# Reading the interface between a nanobody and a TipAS domain

The target is a TipAS antibiotic-recognition domain-containing protein from Calidithermus, possibly represented here by a single domain. Its site combines helical surfaces with neighboring loops. The binder is a 117-residue nanobody, and both chains are numbered sequentially, without antibody-specific numbering.

Target sequence: MKPLDELFREAGEAHHRAFAHAGGDDPQWPRWYAEYLHPRLQAYARRPLGREELAEWLARMGREVQGPGWPAQYARRFSEEYGRE

Starting nanobody: QVQLQESGGGLVQAGGSLRLSCAASGSIFSGFNLGWYRQAPGKQRELVAVIEEGEIEYADSVKGRFTISRDNAKNTVYLQMDSLRPEDTAVYYCNALTWDSPPKAYWGQGTQVTVSS

Computed backbone of the complex, before any changes:
């Protein structure tokens, strides 16, 4: 099972490829990330997560976390809020 | 915040050349995708060229005629446009896509390129 920060980094890289034609513009990015991450995050969570809950969490992370270190920060915060013991 | 300023547009005869420059201000992180897009009247904005960490992608319509390059020391991306054709007429936009989450896309104001026959 890959480190959680690598999973968030993977999601960011996938988003870059998917939105290259739009120059990276995606006002719906939390939903796009949530669709990508939803099947991949379940093993890291202590309970099942719905897509909408995950999208709302991602939107909050986008407001609260800045800078290129975001994959590690998302991983830390996800583990704190949803992680297994 | 990143702000982008294009320059180098103008009127040129078919077969001619132009070099576009885009200077970035503000903080630029390693791993940025930098690119050029264009929009002709009544059409959607389209990708022209993108450069990401040694990988370059061109639209098929410009391959062999346009060259994208970057100068990281000057925070500047260039588009060398050779063998220009009337169908290259468009507003050309510089784009920077940061490595943030959400990734932040910054756009310049655009520079007009007009190619006359």
């Amino acid at each position: 099972m890959k480190p959680l920060d690598e999973l968030f980094r993977e999601a960011g890289e996938a988003h870059h490829r998917a939105f290259a034609h739009a120059g990276g513009d995606d006002p719906q990015w939390p939903r796009w990330y949530a669709e990508y991450l939803h099947p991949r995050l379940q093993a890291y969570a202590r309970r099942p997560l719905g897509r909408e809950e995950l999208a709302e969490w991602l939107a909050r992370m986008g407001r609260e976390v800045q800078g290129p270190g975001w994959p590690a920060q998302y991983a830390r915060r996800f583990s704190e809020e949803y992680g297994r013991e | 915040q990143v702000q982008l300023q294009e320059s180098g547009g103008g009127l040129v005869q078919a077969g001619g050349s132009l070099r576009l420059s885009c200077a970035a201000s503000g903080s630029i992180f390693s791993g940025f995708n930098l690119g050029w897009y264009r929009q002709a009247p009544g059409k959607q904005r389209e990708l022209v060229a993108v450069i990401e960490e040694g990988e370059i992608e061109y639209a098929d319509s410009v391959k062999g005629r346009f060259t994208i390059s970057r100068d990281n020391a000057k925070n500047t991306v260039y588009l060398q446009m050779d063998s220009l054709r009337p169908e290259d007429t468009a507003v050309y936009y510089c784009n920077a896509l940061t490595w943030d989450s959400p990734p932040k896309a910054y756009w310049g104001q655009g520079t007009q390129v007009t190619v006359s026959s």

Every structure and binding outcome here comes from computation rather than experiment.

In the starting model, the binder's CDR3 loop does most of the work. Its L97 rests against target H16 and G24, W99 spreads across R9, G12, E13, H16 and W70, and P102 meets W29. Binder Y37, N95 and W107 hold the target loop spanning A20 to D25. Each trial is compared with the parent sequence, the best design so far.

## Trial 1

E to Y at position 52, S to M at 101 and P to N at 102: a worse binder, by prediction. In the parent, binder P102 lies against target W29, while E52 in CDR2 and S101 only graze the target. Losing proline's rigidity may loosen CDR3, but the variant has no reliable pose to confirm this.

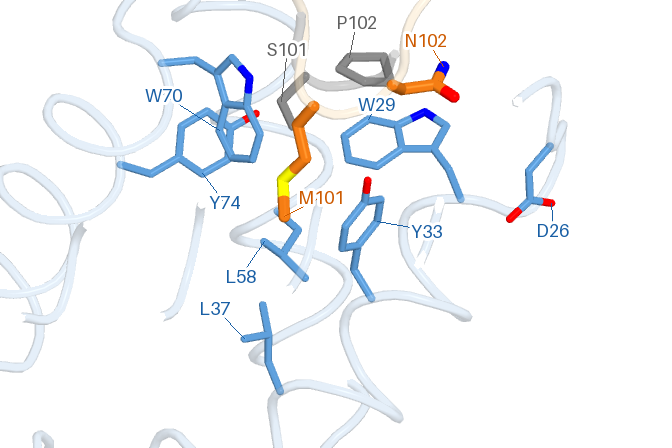
S to M at 101 and P to N at 102 near target W29, Y33 and W70, with old side chains gray, new ones orange and target residues blue. Dashes in these pictures mark polar contacts in a single prediction; a bond that most other predictions lack is treated as absent in the text.

## Trial 2

When F to Y at position 29, L to W at 97 and S to R at 101 are modeled, the complex is destabilized. Binder F29, in CDR1, originally touches target P68, and L97 sits against H16 and G24. All three replacements add bulk, so crowding is plausible, though the variant's placement is too uncertain to tell.

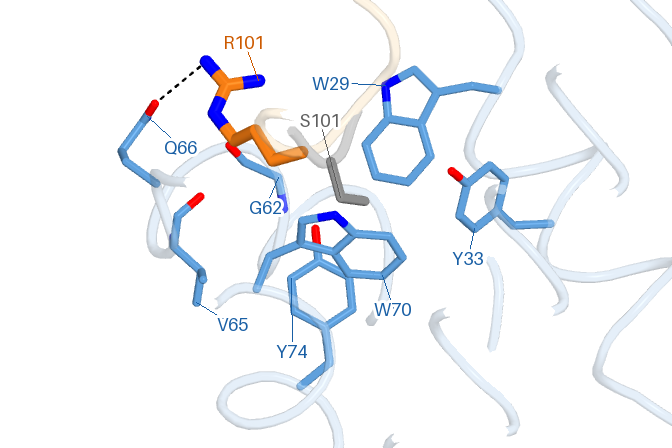
S to R at 101 near target W29, V65 and W70.

## Trial 3

If T to N at position 98, D to N at 100 and K to P at 104 are tested, the variant is expected to fall far behind the parent sequence. Among these CDR3 residues, only D100 makes firm contact, with target G67. Proline could distort the loop, but no dependable pose emerges to explain the loss.

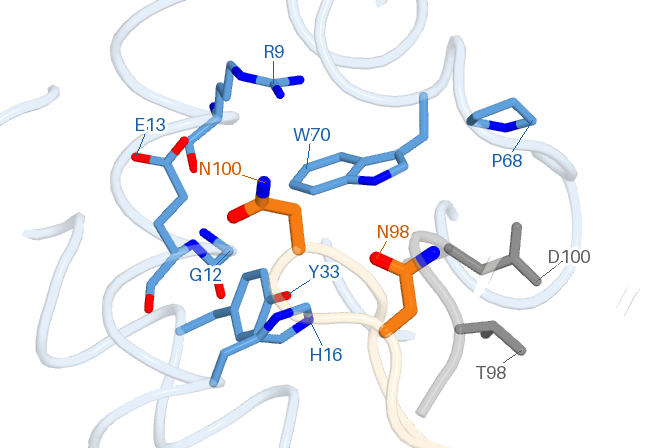
D to N at 100 and T to N at 98 near target H16 and P68, with the variant laid onto the parent's pose.

## Trial 4

The mutant carries E to H at position 52, S to M at 101 and P to W at 102; predicted binding is greatly diminished. The positions match trial 1, and again the model cannot settle on a pose. Tryptophan offers more surface than proline, but may not fit beside target W29.

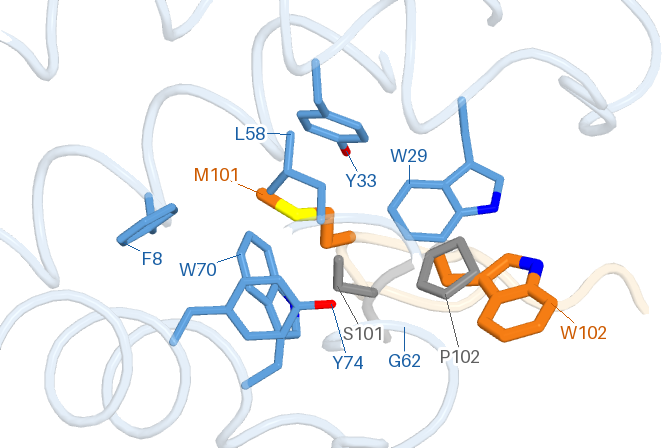
S to M at 101 and P to W at 102 near target W29, Y33 and W70.

## Trial 5

Checked in silico, L to V at position 97 with S to H at 101 looks like a downgrade. Binder V97 keeps leucine's contacts with target H16 and G24. H101 reaches the aromatic cluster of target W29, Y33, W70 and Y74, whose edge serine only brushed. Meanwhile, binder W107 loses its packing against D25, so filling the cluster may come at a cost elsewhere.

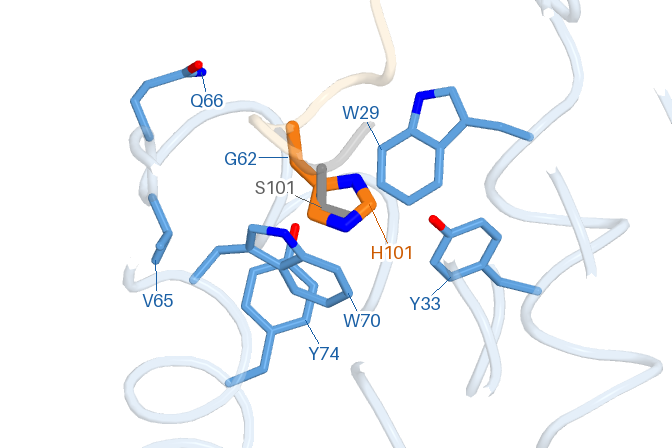
S to H at 101 beside target W29, Y33, W70 and Y74.

## Trial 6

L to I at position 97 and P to N at 103: a better predicted binder. Isoleucine keeps target H16 and G24 and adds G23. Where proline touched target H15, N103 hydrogen-bonds to the D26 backbone and leans on W29. Binder W99 also gains backbone hydrogen bonds with G69 and W70. Exposed loop backbone suits asparagine's amide, although neither change can be credited alone. Both enter the parent sequence.

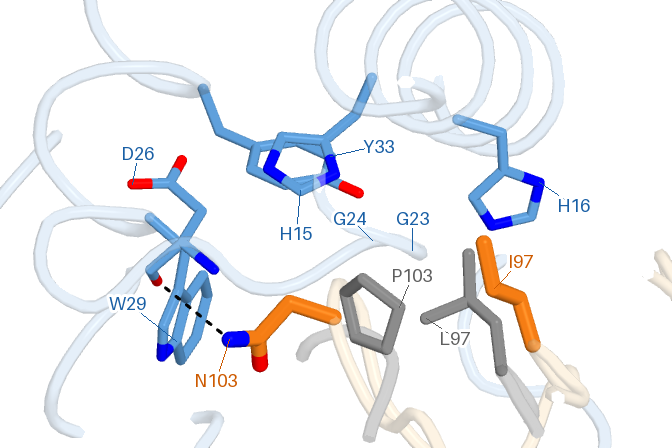
P to N at 103 and L to I at 97 near target H16, G23, D26 and W29.

## Trial 7

Modeling E to V at position 52, S to L at 101 and A to G at 105 stabilizes the complex. Binder V52 settles against target R17, which glutamate only skimmed, while L101 loses the parent's backbone hydrogen bond to W70. Unlike the loosely touching alanine, G105 bonds through its backbone to target G23 and D25. Binder N103 and K104 gain backbone bonds too, suggesting that glycine lets the loops draw together. All three changes carry forward.

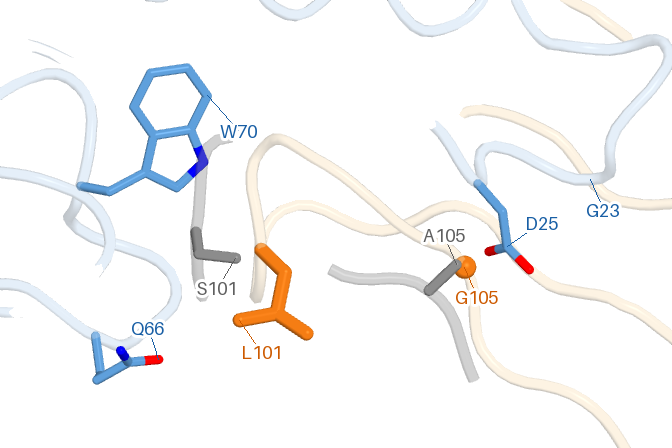
A to G at 105 and S to L at 101 near target G23, D25 and W70.

## Trial 8

E to A at position 53 with L to P at 101 is predicted to finish far behind the parent sequence. Binder A53, in CDR2, removes a like-charge approach to target E13 but gives up contact with R17. P101 enters the aromatic cluster, while binder P102 loses its hold on Y33 and W70. As in trial 5, more contact from position 101 accompanies a poorer result, here perhaps by displacing its neighbor.

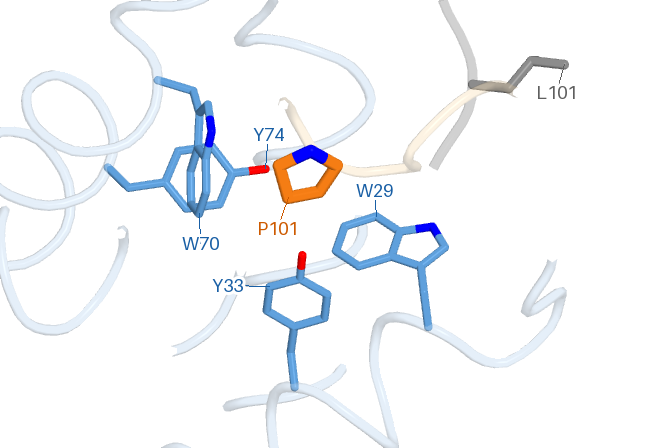
L to P at 101 beside target W29, Y33, W70 and Y74, with the old binder laid onto the new pose.

## Trial 9

This mutant has W to E at position 99 and G to L at 105; computed binding drops sharply. Binder E99 forms a salt bridge with target R9 but surrenders tryptophan's broad packing, and brings negative charge toward E13. L105 touches G24 in place of glycine's backbone bonds to G23 and D25. Binder N95 and I97 also lose their packing against G23, as though leucine wedges the loops apart.

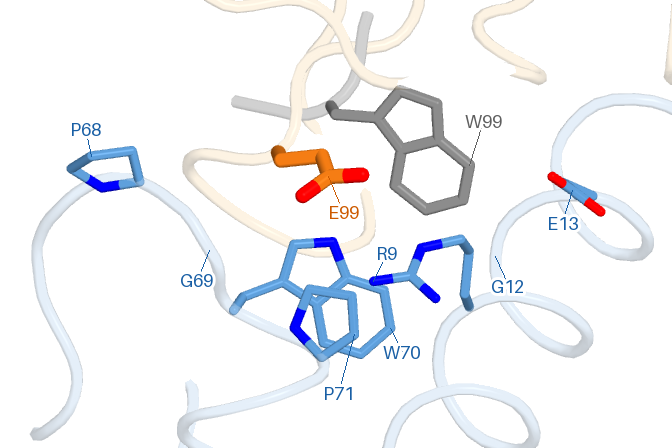
W to E at 99 near target R9, E13 and W70.

## Trial 10

In silico, W to D at position 99, P to L at 102 and K to Y at 104 look like a step down. Binder D99 also bridges to target R9 at the expense of tryptophan's packing. L102 preserves proline's contacts, but Y104 loses the backbone bond to G24 and only grazes D25. Once more, an acid at 99 appears to be a poor trade.

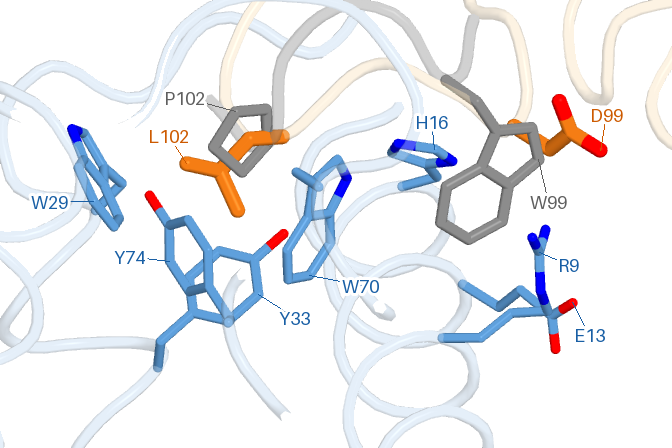
W to D at 99 and P to L at 102 near target R9, W29, Y33 and W70.

## Trial 11

D to L at position 100, P to T at 102 and N to R at 103: a much worse binder in the prediction. Binder D100 has little contact to lose, but P102 and N103 engage the target's aromatic cluster and D26 backbone. Replacing both may unseat CDR3, though the variant yields no trustworthy pose.

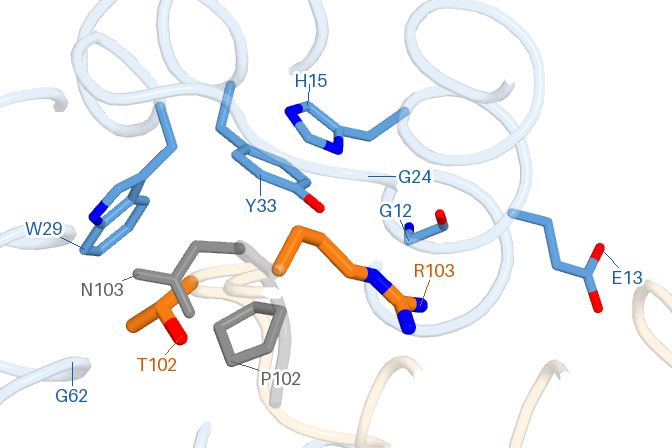
N to R at 103 and P to T at 102 near target H15, W29 and Y33.

## Trial 12

With G to I at position 31, W to R at 99 and K to G at 104 modeled, the complex becomes more stable. Binder R99 trades tryptophan's packing for a salt bridge with target E13 and a backbone bond to W70. G104 keeps the G24 backbone bond, and position 31 in CDR1 still makes no steady contact. Binder F32 gains R17, while T98 and L101 bond to H16, although N103 and G105 each lose a backbone bond. Pairing with E13 plausibly helps, but is not tested alone. All three changes are kept.

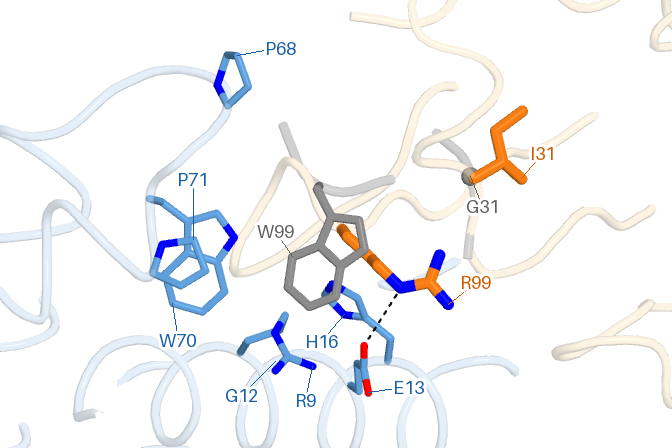
W to R at 99 and G to I at 31, with target R9, E13, H16 and W70.

## Trial 13

If F to H at position 32 and N to S at 103 are tested, the variant is expected to trail the parent sequence. In CDR1, F32 spans target E13, H16 and R17, whereas H32 reaches only H16. S103 hydrogen-bonds to the G24 and D26 backbones but loses H15. Binder E53 also loses its salt bridge to R17, so reduced coverage of that helix may be the cost.

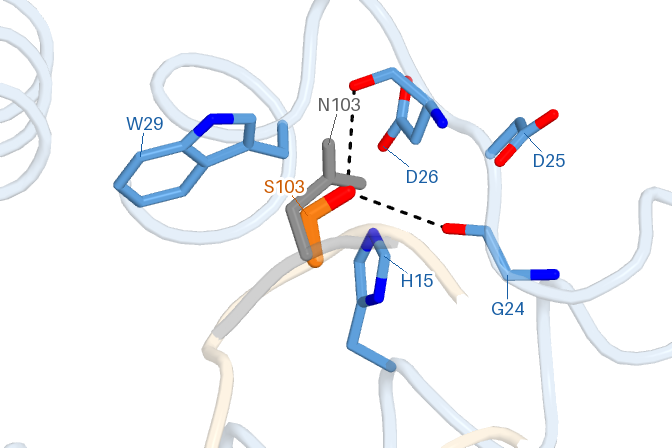
N to S at 103 near target H15, G24, D26 and W29.

## Trial 14

The mutant combines N to S at position 33 and E to R at 55; predicted binding is enhanced. Binder S33, in CDR1, gives up faint contacts with target H16 and A20. In CDR2, R55 places a positive charge near target R17, where glutamate had no steady contact. These contacts do not explain the gain. Both changes join the parent sequence.

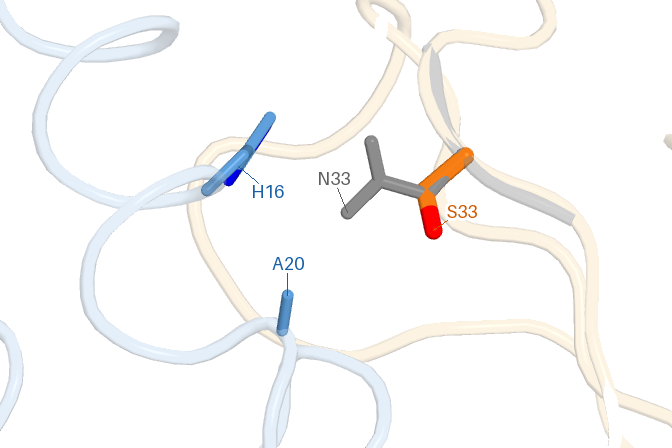
N to S at 33 near target H16 and A20.

## Trial 15

Checked computationally, F to S at position 32 with P to F at 102 looks like a major downgrade. Binder S32 hydrogen-bonds to target H16 but abandons phenylalanine's packing along the helix. F102 retains proline's contacts and adds G62, yet binder R99 loses its E13 salt bridge and G105 its D25 bond. Either change may disturb how the binder sits.

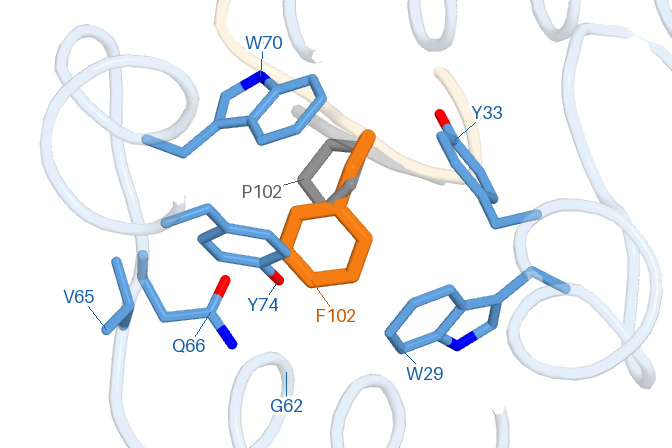
P to F at 102 near target W29, Y33, G62 and W70.

## Trial 16

I to E at position 97, R to A at 99 and L to S at 101: a far weaker predicted binder. Binder E97 hydrogen-bonds to target H16 but loses G23, putting a charge where a nonpolar side chain fitted. A99 cannot bridge to E13, and the backbone bond at 101 moves from H16 to W70. Binder F32 also loses E13 and R17, suggesting a looser grip on the helix.

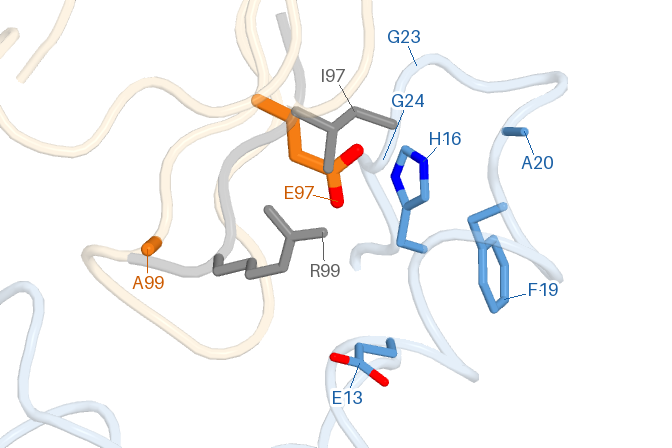
I to E at 97 and R to A at 99 near target E13, H16 and G24.

## Trial 17

When F to L at position 32, N to Y at 95 and I to W at 97 are modeled, the complex is strongly destabilized. The pose shifts, and binder L32 retains only target H16. In CDR3, Y95 bonds to the G24 and D25 backbones instead of G23, while W97 leaves G23 and G24 for H15 and F19, keeping H16. Binder T98 and L101 lose their H16 bonds. The large rings probably need more room than this spot allows.

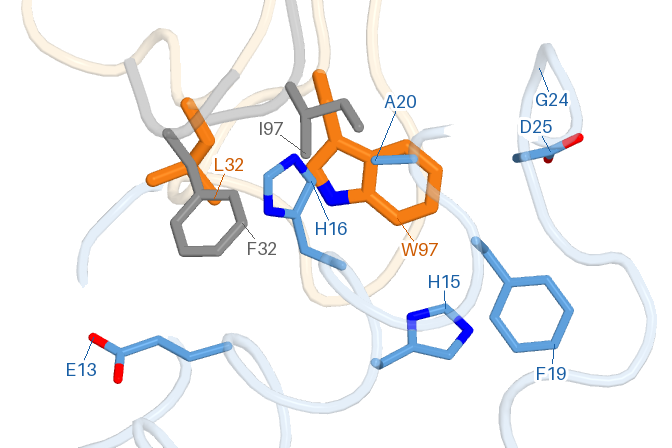
I to W at 97 and F to L at 32 near target H15, H16 and F19.

## Trial 18

I to F at position 97, R to H at 99 and D to E at 100 are predicted to land far behind the parent sequence. Binder F97 loses target G23, while E100 keeps aspartate's contact with P68. H99 touches E13 without a salt bridge, as expected of a mostly neutral side chain. The losses at 97 and 99 echo trial 16 and are the likelier causes.

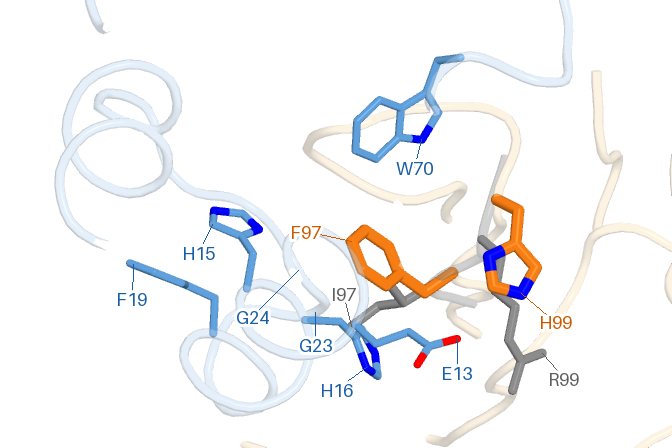
I to F at 97 and R to H at 99 near target E13, H16 and G23.

## The resulting design

The best design comes from trial 14 and accumulates the changes of trials 6, 7, 12 and 14. It is predicted to bind far better than the start, with a confidently modeled interface.

Final nanobody: QVQLQESGGGLVQAGGSLRLSCAASGSIFSIFSLGWYRQAPGKQRELVAVIVEGRIEYADSVKGRFTISRDNAKNTVYLQMDSLRPEDTAVYYCNAITRDLPNGGYWGQGTQVTVSS

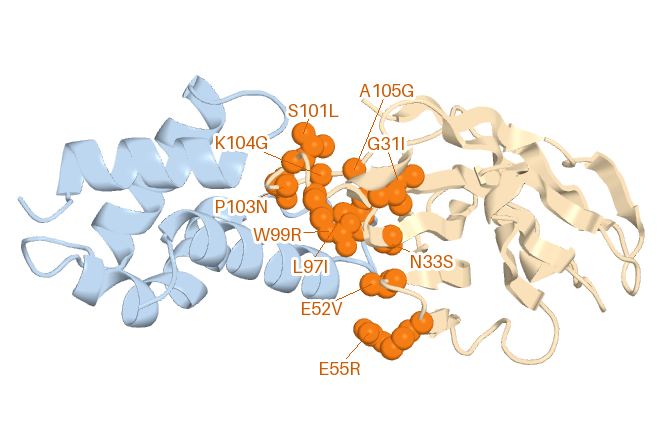
The whole final complex, with the target pale blue, the binder pale orange and side chains that differ from the start as orange spheres.

## What this target wants

Every trial combines changes, so preferences at individual positions remain inferences.

Along the target helix bearing E13, H16 and R17, the predictions favor a broad nonpolar ring at binder position 32 and arginine at 99 to pair with E13. Binder E53 supplies a salt bridge to R17. Acids at 99 reach R9, but appear only in poorer designs.

Against the target loop from A20 to D26, the predictions favor a close backbone fit: compact, nonpolar isoleucine at binder position 97, asparagine at 103 and glycines at 104 and 105. Binder Y37, N95 and W107 add hydrogen bonds. At the target's aromatic cluster, they favor proline at 102, with leucine at 101 bonding through its backbone to H16.

The predictions argue against rings or an acid at 97, bulk at 95, 104 or 105, replacing F32 or P102, and pushing position 101 into the aromatic cluster.